# Variants of a nanobody against a Bacillota nucleotidyltransferase domain

The target is a nucleotidyltransferase domain from Bacillota.

Target sequence: MPDRIHNIIYQFSQQLKDIMESKLTKVIVYGSYARGDYNSSSDVDVMILVKMSDNEIKKIENQVYDLAFDIEMDTGVDISPIIKNEEQYEYWLDTLPFYKNIHEEGVIVNG

Starting nanobody, numbered sequentially along the chain: EVQLVESGGGVVQPGGSLRLSCAASGFTFRRVFMYWYRQAAGIERELIASILPRGRTYYADSVKGRFTISRDNSENTMYLQMNSLRAEDTGLYYCVKRPPVGIGRPPGEPFKHWGQGTLVTVSS

A model of the two together, with the target as the first chain:
């Protein structure tokens, strides 16, 4: 993963802490940037793990999406964030290929 | 099937105006980020304006104050009002969408979908 992308996602994670405080547990880059097979058209796939219920996530998710948009406009980097409850993510890790792939190939940027 | 169909391009004199339209189908229009890109001959595609589902907008410095992006979610249509046109605005204008944030996309589906483009020529 390029240093520029890592720094942008680390900055994103610091701004996520302003929204979520202690409820933010991990920020993980996955997909092509984590594997190293990205190209100029690739988005940055980001898993955001939180100590929040689905209802709590719904109350703040638009703030997260607005932040990702601001970064896209400022830097040209397309961020595709997904916000998930950490306990649910860990519960399904061995069952859901999507979560398993993130766990195996992901790059933790914060947490 | 995702379809993005641009229209409204044409030939206009410097200082003139054009209004571009993008008719969208095959997805939930009101939930996606929409963009206008342009491409002049021999140059990479340039992002010129963006609009979020709730109507927040962004503009490249080269068009700020002259162009206005808008959307009509009831008609599944995005617009670009282009005023005070200059020769350097000549190019092929593309309507573009990305998937909604917060959900996964099917494997193999492109992140951005592009229309065919509509040609804008600014010449005296």
């Amino acid at each position: 993963m390029p240093d520029r992308i890592h720094n942008i996602i680390y900055q994103f994670s610091q701004q996520l802490k302003d929204i979520m405080e202690s409820k933010l547990t991990k920020v993980i880059v996955y997909g092509s940037y984590a594997r190293g097979d990205y190209n100029s058209s690739s988005d940055v796939d980001v898993m955001i793990l939180v100590k929040m219920s689905d209802n709590e996530i719904k109350k703040i998710e638009n703030q997260v999406y607005d932040l990702a948009f601001d970064i896209e406009m400022d830097t040209g980097v397309d961020i595709s964030p997904i916000i998930k409850n950490e306990e649910q993510y860990e519960y399904w890790l061995d069952t859901l290929p999507f979560y398993k792939n993130i766990h195996e190939e992901g790059v933790i940027v914060n947490g | 099937e995702v379809q993005l169909v641009e229209s409204g391009g044409g030939v206009v004199q410097p200082g003139g105006s054009l209004r571009l339209s993008c008719a969208a189908s095959g997805f939930t229009f009101r939930r996606v980020f929409m963009y206008w890109y342009r491409q002049a001959a021999g140059i990479e595609r340039e992002l010129i304006a963006s609009i979020l589902p709730r109507g927040r907008t962004y503009y490249a410095d080269s068009v700020k104050g002259r162009f206005t992006i808008s959307r009509d979610n009831s008609e599944n249509t995005m617009y670009l009002q282009m005023n005070s046109l200059r020769a350097e605005d000549t190019g092929l204008y593309y309507c573009v969408k990305r998937p909604p944030v917060g959900i996964g996309r099917p494997p193999g589906e492109p992140f951005k979908h592009w229309g065919q483009g509509t040609l804008v020529t600014v010449s005296s």

All structures and binding outcomes here are computed predictions, and none comes from an assay.

## F111R

With F111R in CDR3, the binder is predicted to hold the target about as tightly as the starting design, which is the first baseline. The phenylalanine rests against target D43 and D78. Arginine keeps that packing, adds a salt bridge to D78 and hydrogen-bonds to the backbone of target S41. These favorable-looking contacts bring no clear benefit, and the change is not kept.

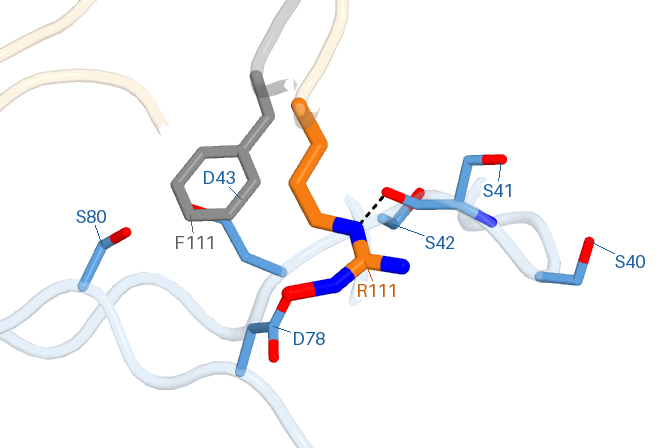
F111R near target S41, D43 and D78, with the old side chain gray, the new one orange and target residues blue. Each close-up shows one of several predicted models, with close polar atoms joined by dashes; the discussion ignores those that don't recur across predictions.

## Y35W

Predicted binding after Y35W in CDR1 is weaker. The baseline tyrosine lies against target E72 and hydrogen-bonds to it, whereas the variant cannot be placed reliably on the target. The larger indole probably cannot reproduce the geometry of the tyrosine hydroxyl.

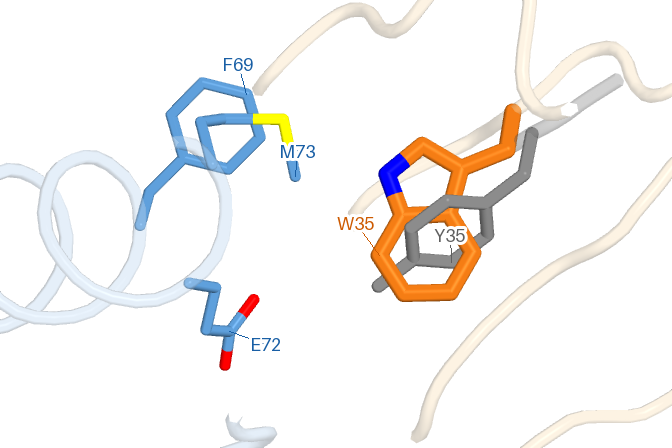
Y35W beside target F69, E72 and M73.

## Y35F/R98I

For the Y35F/R98I variant, the computed result is a loss of binding relative to the baseline. Binder R98, in CDR3, forms a salt bridge with target E72 and hydrogen bonds to target S80 and the I79 backbone. Together the changes remove the polar groups that both positions offer E72, a plausible cause of the loss. The variant has no dependable pose, and neither change can be blamed alone.

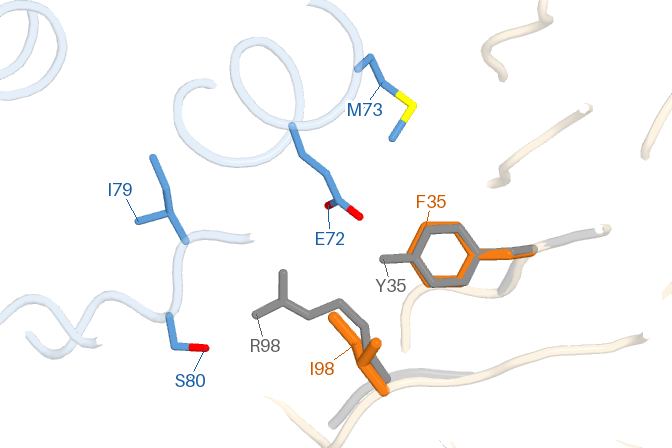
Y35F/R98I laid onto the earlier design's pose, with target E72, M73, I79 and S80.

## L52V

Checked in silico, L52V in CDR2 looks like a downgrade. Leucine sits against F69 on a target helix, and with valine the binding arrangement becomes uncertain. Branching close to the backbone may fit poorly here, although no modelled contact confirms this.

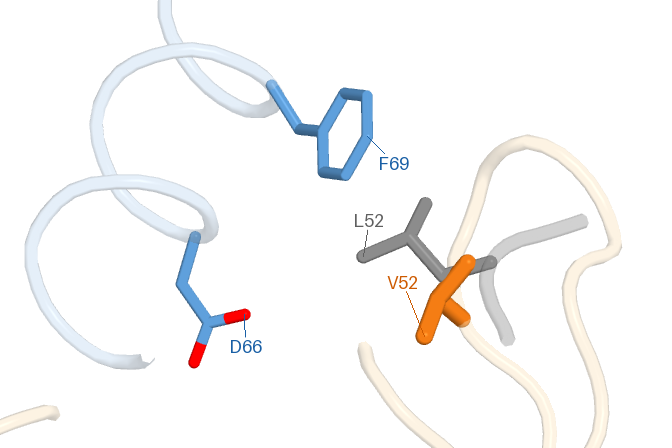
L52V next to target D66 and F69.

## R98G

With R98G, the binder is predicted to bind less tightly. Glycine has no side chain to reach target E72, I79 or S80, and no convincing complex emerges. This single change shows that the CDR3 arginine matters in the model, probably through its polar network, though added loop flexibility could also contribute.

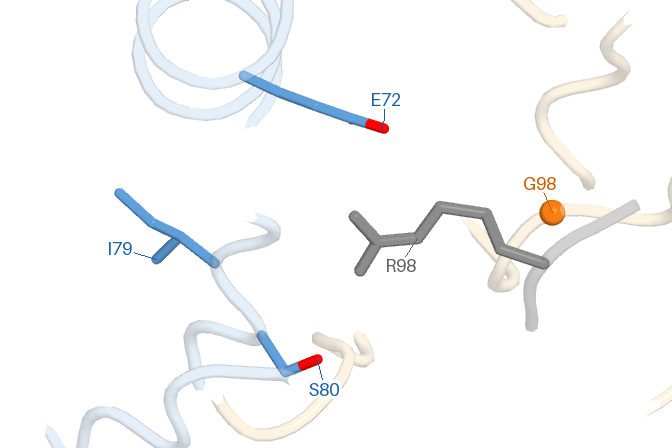
R98G superimposed on the earlier design's pose, with target E72, I79 and S80.

## R54Q/F111H

Modelled binding after R54Q/F111H is about the same. In CDR2, glutamine stays against target N62 and replaces the salt bridge to target D66 with a hydrogen bond. In CDR3, histidine keeps contact with target D43 but loses D78. The charge at binder position 54 thus seems dispensable, at least in this pairing. The starting design remains the baseline.

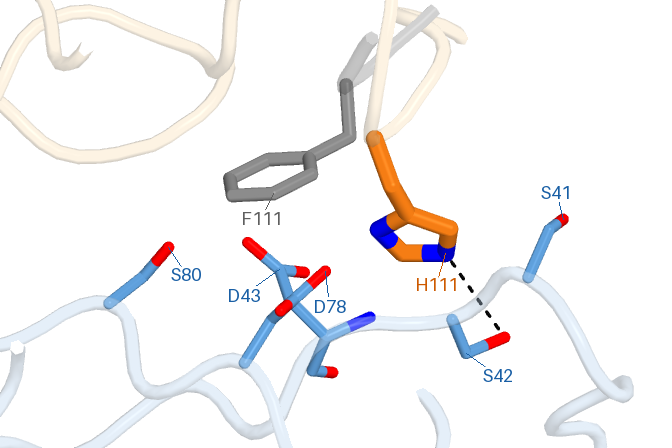
F111H among target S41, S42, D43 and D78.

## R54G

For the R54G variant, the prediction is a gain in binding, and it becomes the baseline. Glycine gives up the salt bridge to target D66 and only grazes target N62. Nearby, however, binder F33 gains contact with target Y65, binder L52 meets D66, and binder R56 hydrogen-bonds to the D66 backbone.

A smaller, more flexible residue may let CDR2 settle against the helix. That appears to outweigh the accompanying losses in CDR3, where G102 drops its backbone hydrogen bond to target P81 and K112 its salt bridge to target D78.

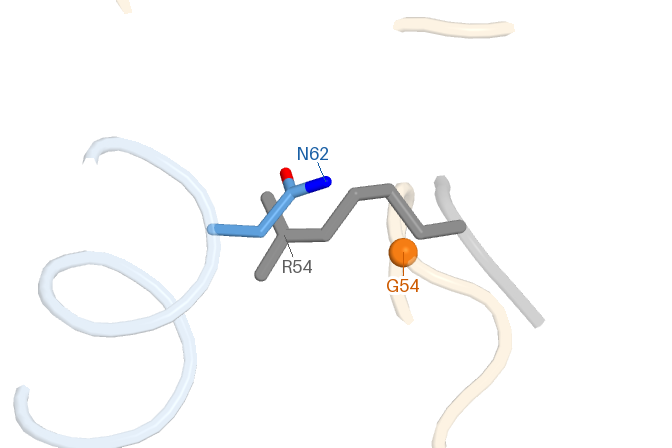
R54G near target N62, with the old binder laid onto the new pose.

## R56H/Y58W/V101W

Assessed computationally, R56H/Y58W/V101W looks like a large downgrade. In the baseline's CDR2, R56 pairs with target D70 and Y58 covers target F69 and M73, while V101 in CDR3 meets target Y65. The variant has no trustworthy pose. A lost charge and crowding by the tryptophans are both plausible causes, but they cannot be separated.

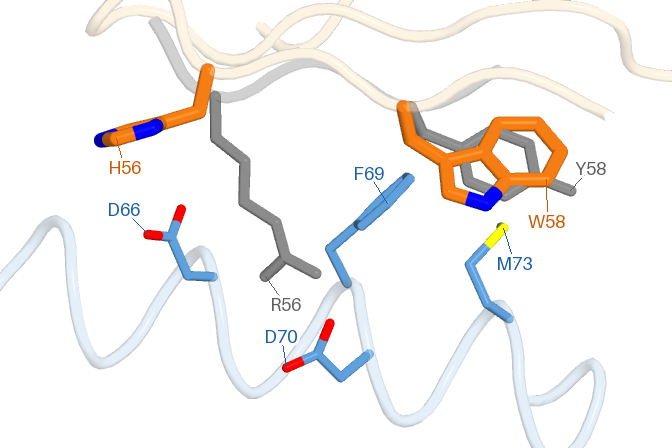
R56H and Y58W placed on the earlier design's pose, with target D66, F69, D70 and M73.

## L52A/R98S/G104R

With L52A/R98S/G104R, the binder is expected to bind far less tightly. The changes shorten the leucine lying against target D66 and F69, remove the arginine paired with target E72, and put a long, charged side chain where CDR3 brushes target I82 and F98. The complex is too uncertain to interpret. The loss agrees with R98G, although any of the changes may contribute.

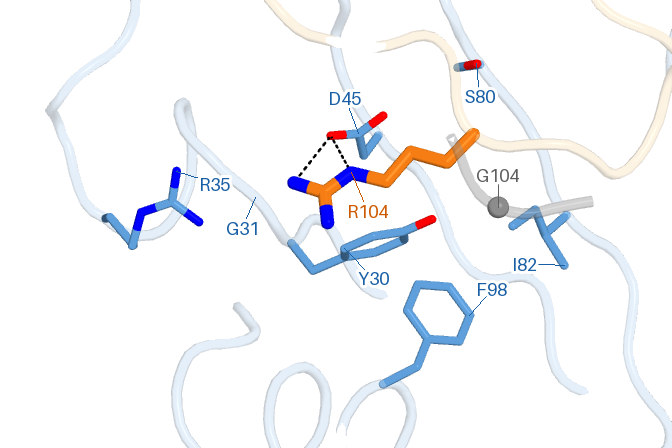
G104R with surrounding target residues, including D45, S80, I82 and F98.

## L52S/F111R

Predicted binding after L52S/F111R is much stronger, and both changes join R54G in the baseline. Serine keeps contact with target F69 and hydrogen-bonds to target D66, against which leucine only packed. Binder R111 lies against target S41, in place of the phenylalanine's contacts with D43 and D78. Target Y65 also gains a hydrogen bond from binder R31 and packing from binder P53.

A small hydroxyl plausibly suits this boundary between acidic and aromatic residues. The earlier neutral result for F111R points toward the serine, but L52S is not tested alone and the changes may cooperate.

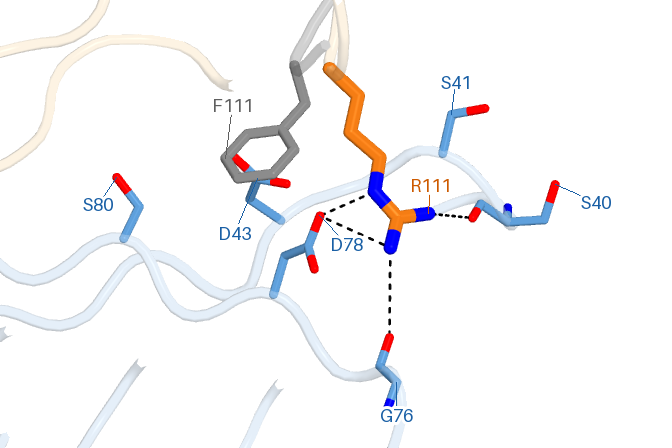
F111R with target S41, D43, G76 and D78.

## I103V

For the I103V variant, computed binding is roughly at parity with the baseline. Either side chain at this CDR3 position only skims target I82, so trimming it alters little at the interface. The binder keeps I103.

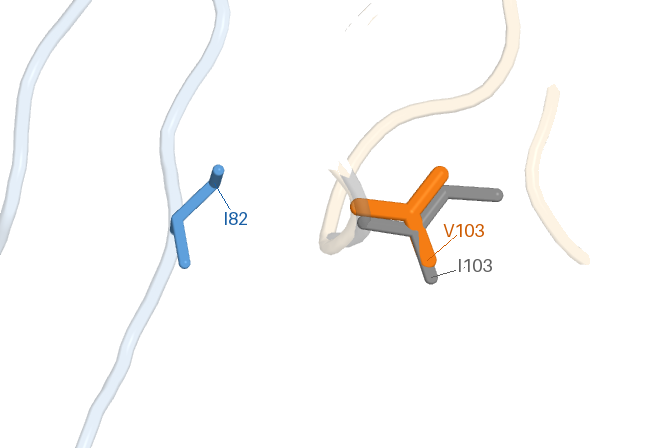
I103V beside target I82.

## S52L/T57M/R105K

In silico, S52L/T57M/R105K looks like a step down. Restoring leucine removes the hydrogen bond to target D66, and binder R31 loses its bond to target Y65. Binder M57 finds no lasting contact where threonine grazed target F69. Binder K105 gains salt bridges to target D43 and D45, where the baseline arginine has no stable partner, yet the variant still falls behind. The result fits a preference for serine at position 52 without isolating it.

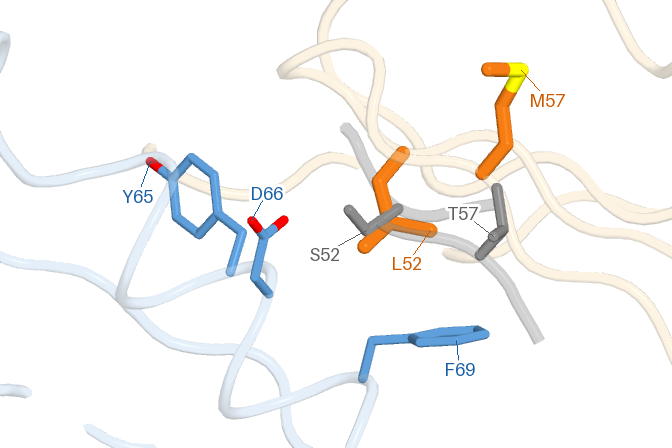
S52L and T57M near target Y65, D66 and F69.

## F33I

With F33I in CDR1, the modelled binder holds the target less tightly. Phenylalanine spans target Y65 and F69, whereas isoleucine reaches only F69. The hydrogen bond from binder R31 to Y65 also disappears. A broad ring seems better suited to bridging aromatic residues on successive turns of the helix.

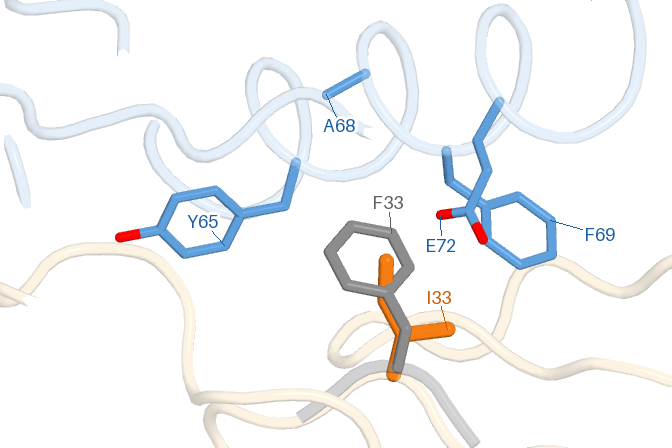
F33I facing target Y65, A68, F69 and E72.

## K112R

Computed binding after K112R in CDR3 is stronger, and the change is carried forward. Lysine makes only marginal contact with target E72 and D78 in this baseline, while arginine forms salt bridges with both. Binder F33 also extends its packing to target A68. Since the charge is unchanged, the gain probably reflects the reach of the guanidinium group and its ability to donate hydrogen bonds in several directions.

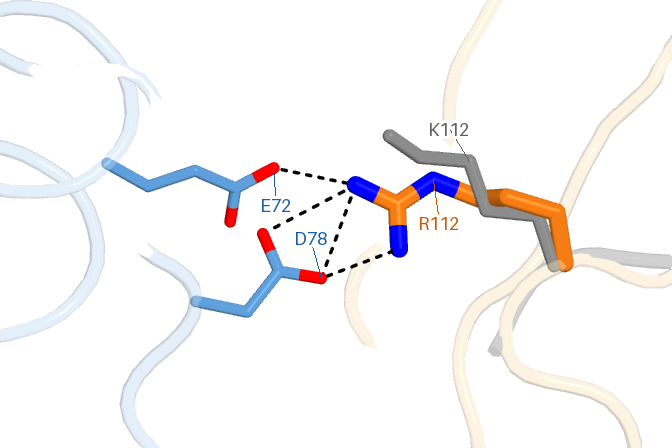
K112R with target E72 and D78.

## R31Y/R56L/R98E

For the R31Y/R56L/R98E variant, the predicted result is a large loss of binding. The replaced arginines engage target Y65 from CDR1, target D66 and D70 from CDR2, and target E72 from CDR3. No reliable pose remains. Removing positive charge and adding a glutamate opposite an acidic surface is probably unfavorable, though each change's share is unknown.

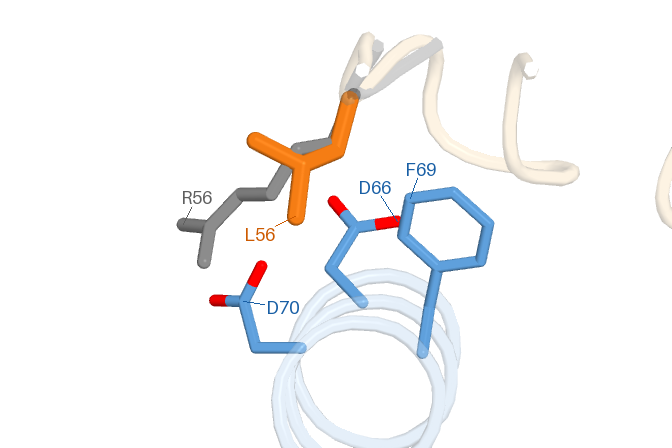
R56L beside target D66, F69 and D70.

## R105Y

Checked by computation, R105Y in CDR3 looks like a downgrade. In the current baseline the arginine forms a salt bridge with target D43. Tyrosine loses it and makes only glancing contact with target F98, while binder F33 loses target A68. A positive side chain appears to suit this acidic loop better than a neutral ring.

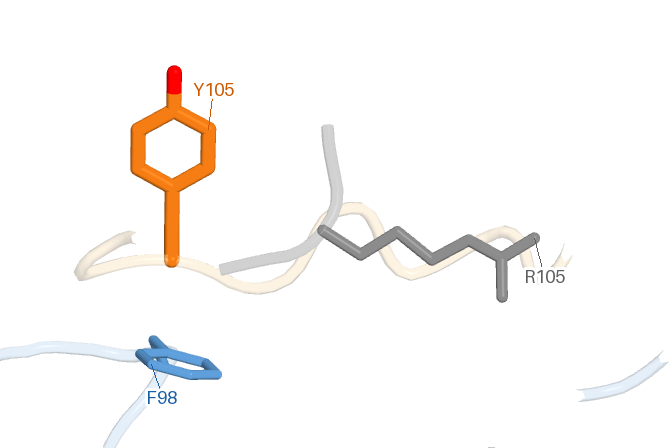
R105Y near target F98, with the old binder overlaid on the new pose.

## R31I/G104P/R105K

With R31I/G104P/R105K, the binder is predicted to bind more tightly, and all three changes enter the baseline. Proline nestles against target I82 and F98, where glycine scarcely reached I82. Lysine preserves the salt bridge to target D43, and binder R98 regains a hydrogen bond to target S80. Isoleucine gives up the CDR1 hydrogen bond to target Y65 and has no persistent contact.

The proline's nonpolar packing, perhaps with a stiffer CDR3, is a plausible explanation, but no variant tests it separately.

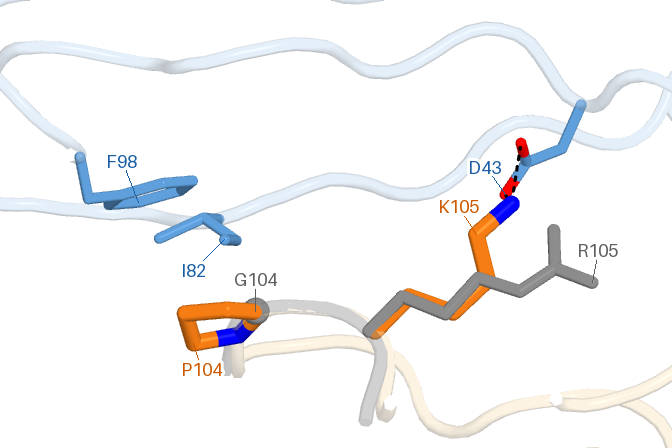
G104P and R105K with target D43, I82 and F98.

## P104M

Expected binding after P104M is essentially unchanged. Methionine keeps contact with target F98 but loses I82, while the neighboring binder K105 adds a salt bridge to target D45. These shifts may offset each other, suggesting that the position accepts more than one nonpolar shape. Proline is retained.

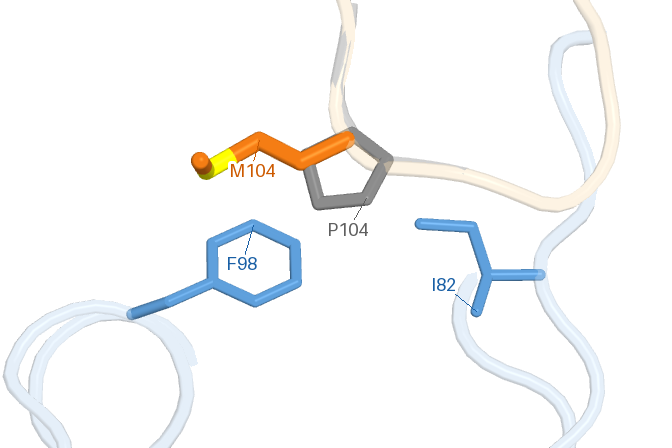
P104M next to target I82 and F98.

## Y35W/P53T/R98Y

For the Y35W/P53T/R98Y variant, modelled binding falls far below the baseline. Tryptophan lies against target E72 and M73 but lacks the tyrosine's hydrogen bond to E72, and threonine loses most of the proline's packing on target Y65. Binder Y98 only brushes target E72 and D78, with none of the arginine's polar bonds. The changes act together here, but the result agrees with the separate losses for Y35W and R98G.

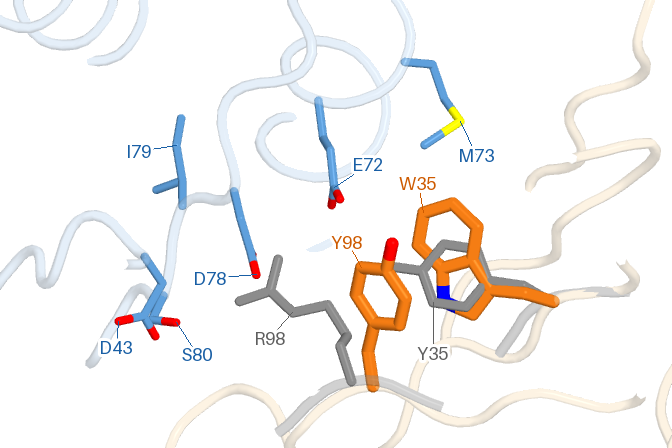
Y35W and R98Y with target E72, M73, D78, I79 and S80.

## The combined design: R31I/L52S/R54G/G104P/R105K/F111R/K112R

The best design overall is the baseline established by R31I/G104P/R105K. It is predicted to bind far better than the starting nanobody, and its interface is modelled with confidence.

Final sequence: EVQLVESGGGVVQPGGSLRLSCAASGFTFRIVFMYWYRQAAGIERELIASISPGGRTYYADSVKGRFTISRDNSENTMYLQMNSLRAEDTGLYYCVKRPPVGIPKPPGEPRRHWGQGTLVTVSS

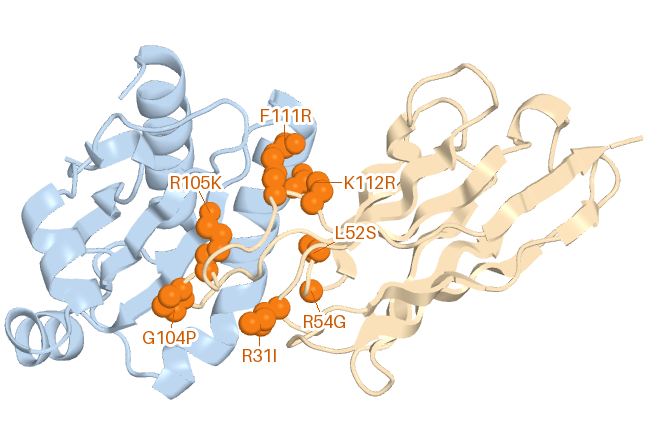
The whole final complex, with the target pale blue, the binder pale orange and side chains that differ from the start as orange spheres.

## What the predictions favor against this target

The predictions favor well-placed positive charges and hydrogen-bond donors facing the target's acidic surface. Binder R98 and Y35 converge on target E72, and every variant replacing either fares worse. Arginine is preferred to lysine at binder position 112, where it spans target E72 and D78. Binder R56 and R111 pair with target D70 and D78, respectively, and either arginine or lysine at binder position 105 can reach target D43.

The target's helical patch of Y65, F69 and M73 is covered by the binder's aromatic F33 and Y58, supported by S50, P53 and V101. Small CDR2 residues are favored alongside them: glycine at 54 and, on evidence from combined changes, serine at 52. A nonpolar residue at binder position 104, either proline or methionine, appears to suit target F98.

The changes to avoid are those that remove the polar bonds to target E72, trade the binder's F33 ring for isoleucine, put valine at 52 or replace the charge at 105 with tyrosine. An extra salt bridge is not enough to justify a change: F111R alone adds one without predicted benefit, while R54G gives up its own and improves predicted binding.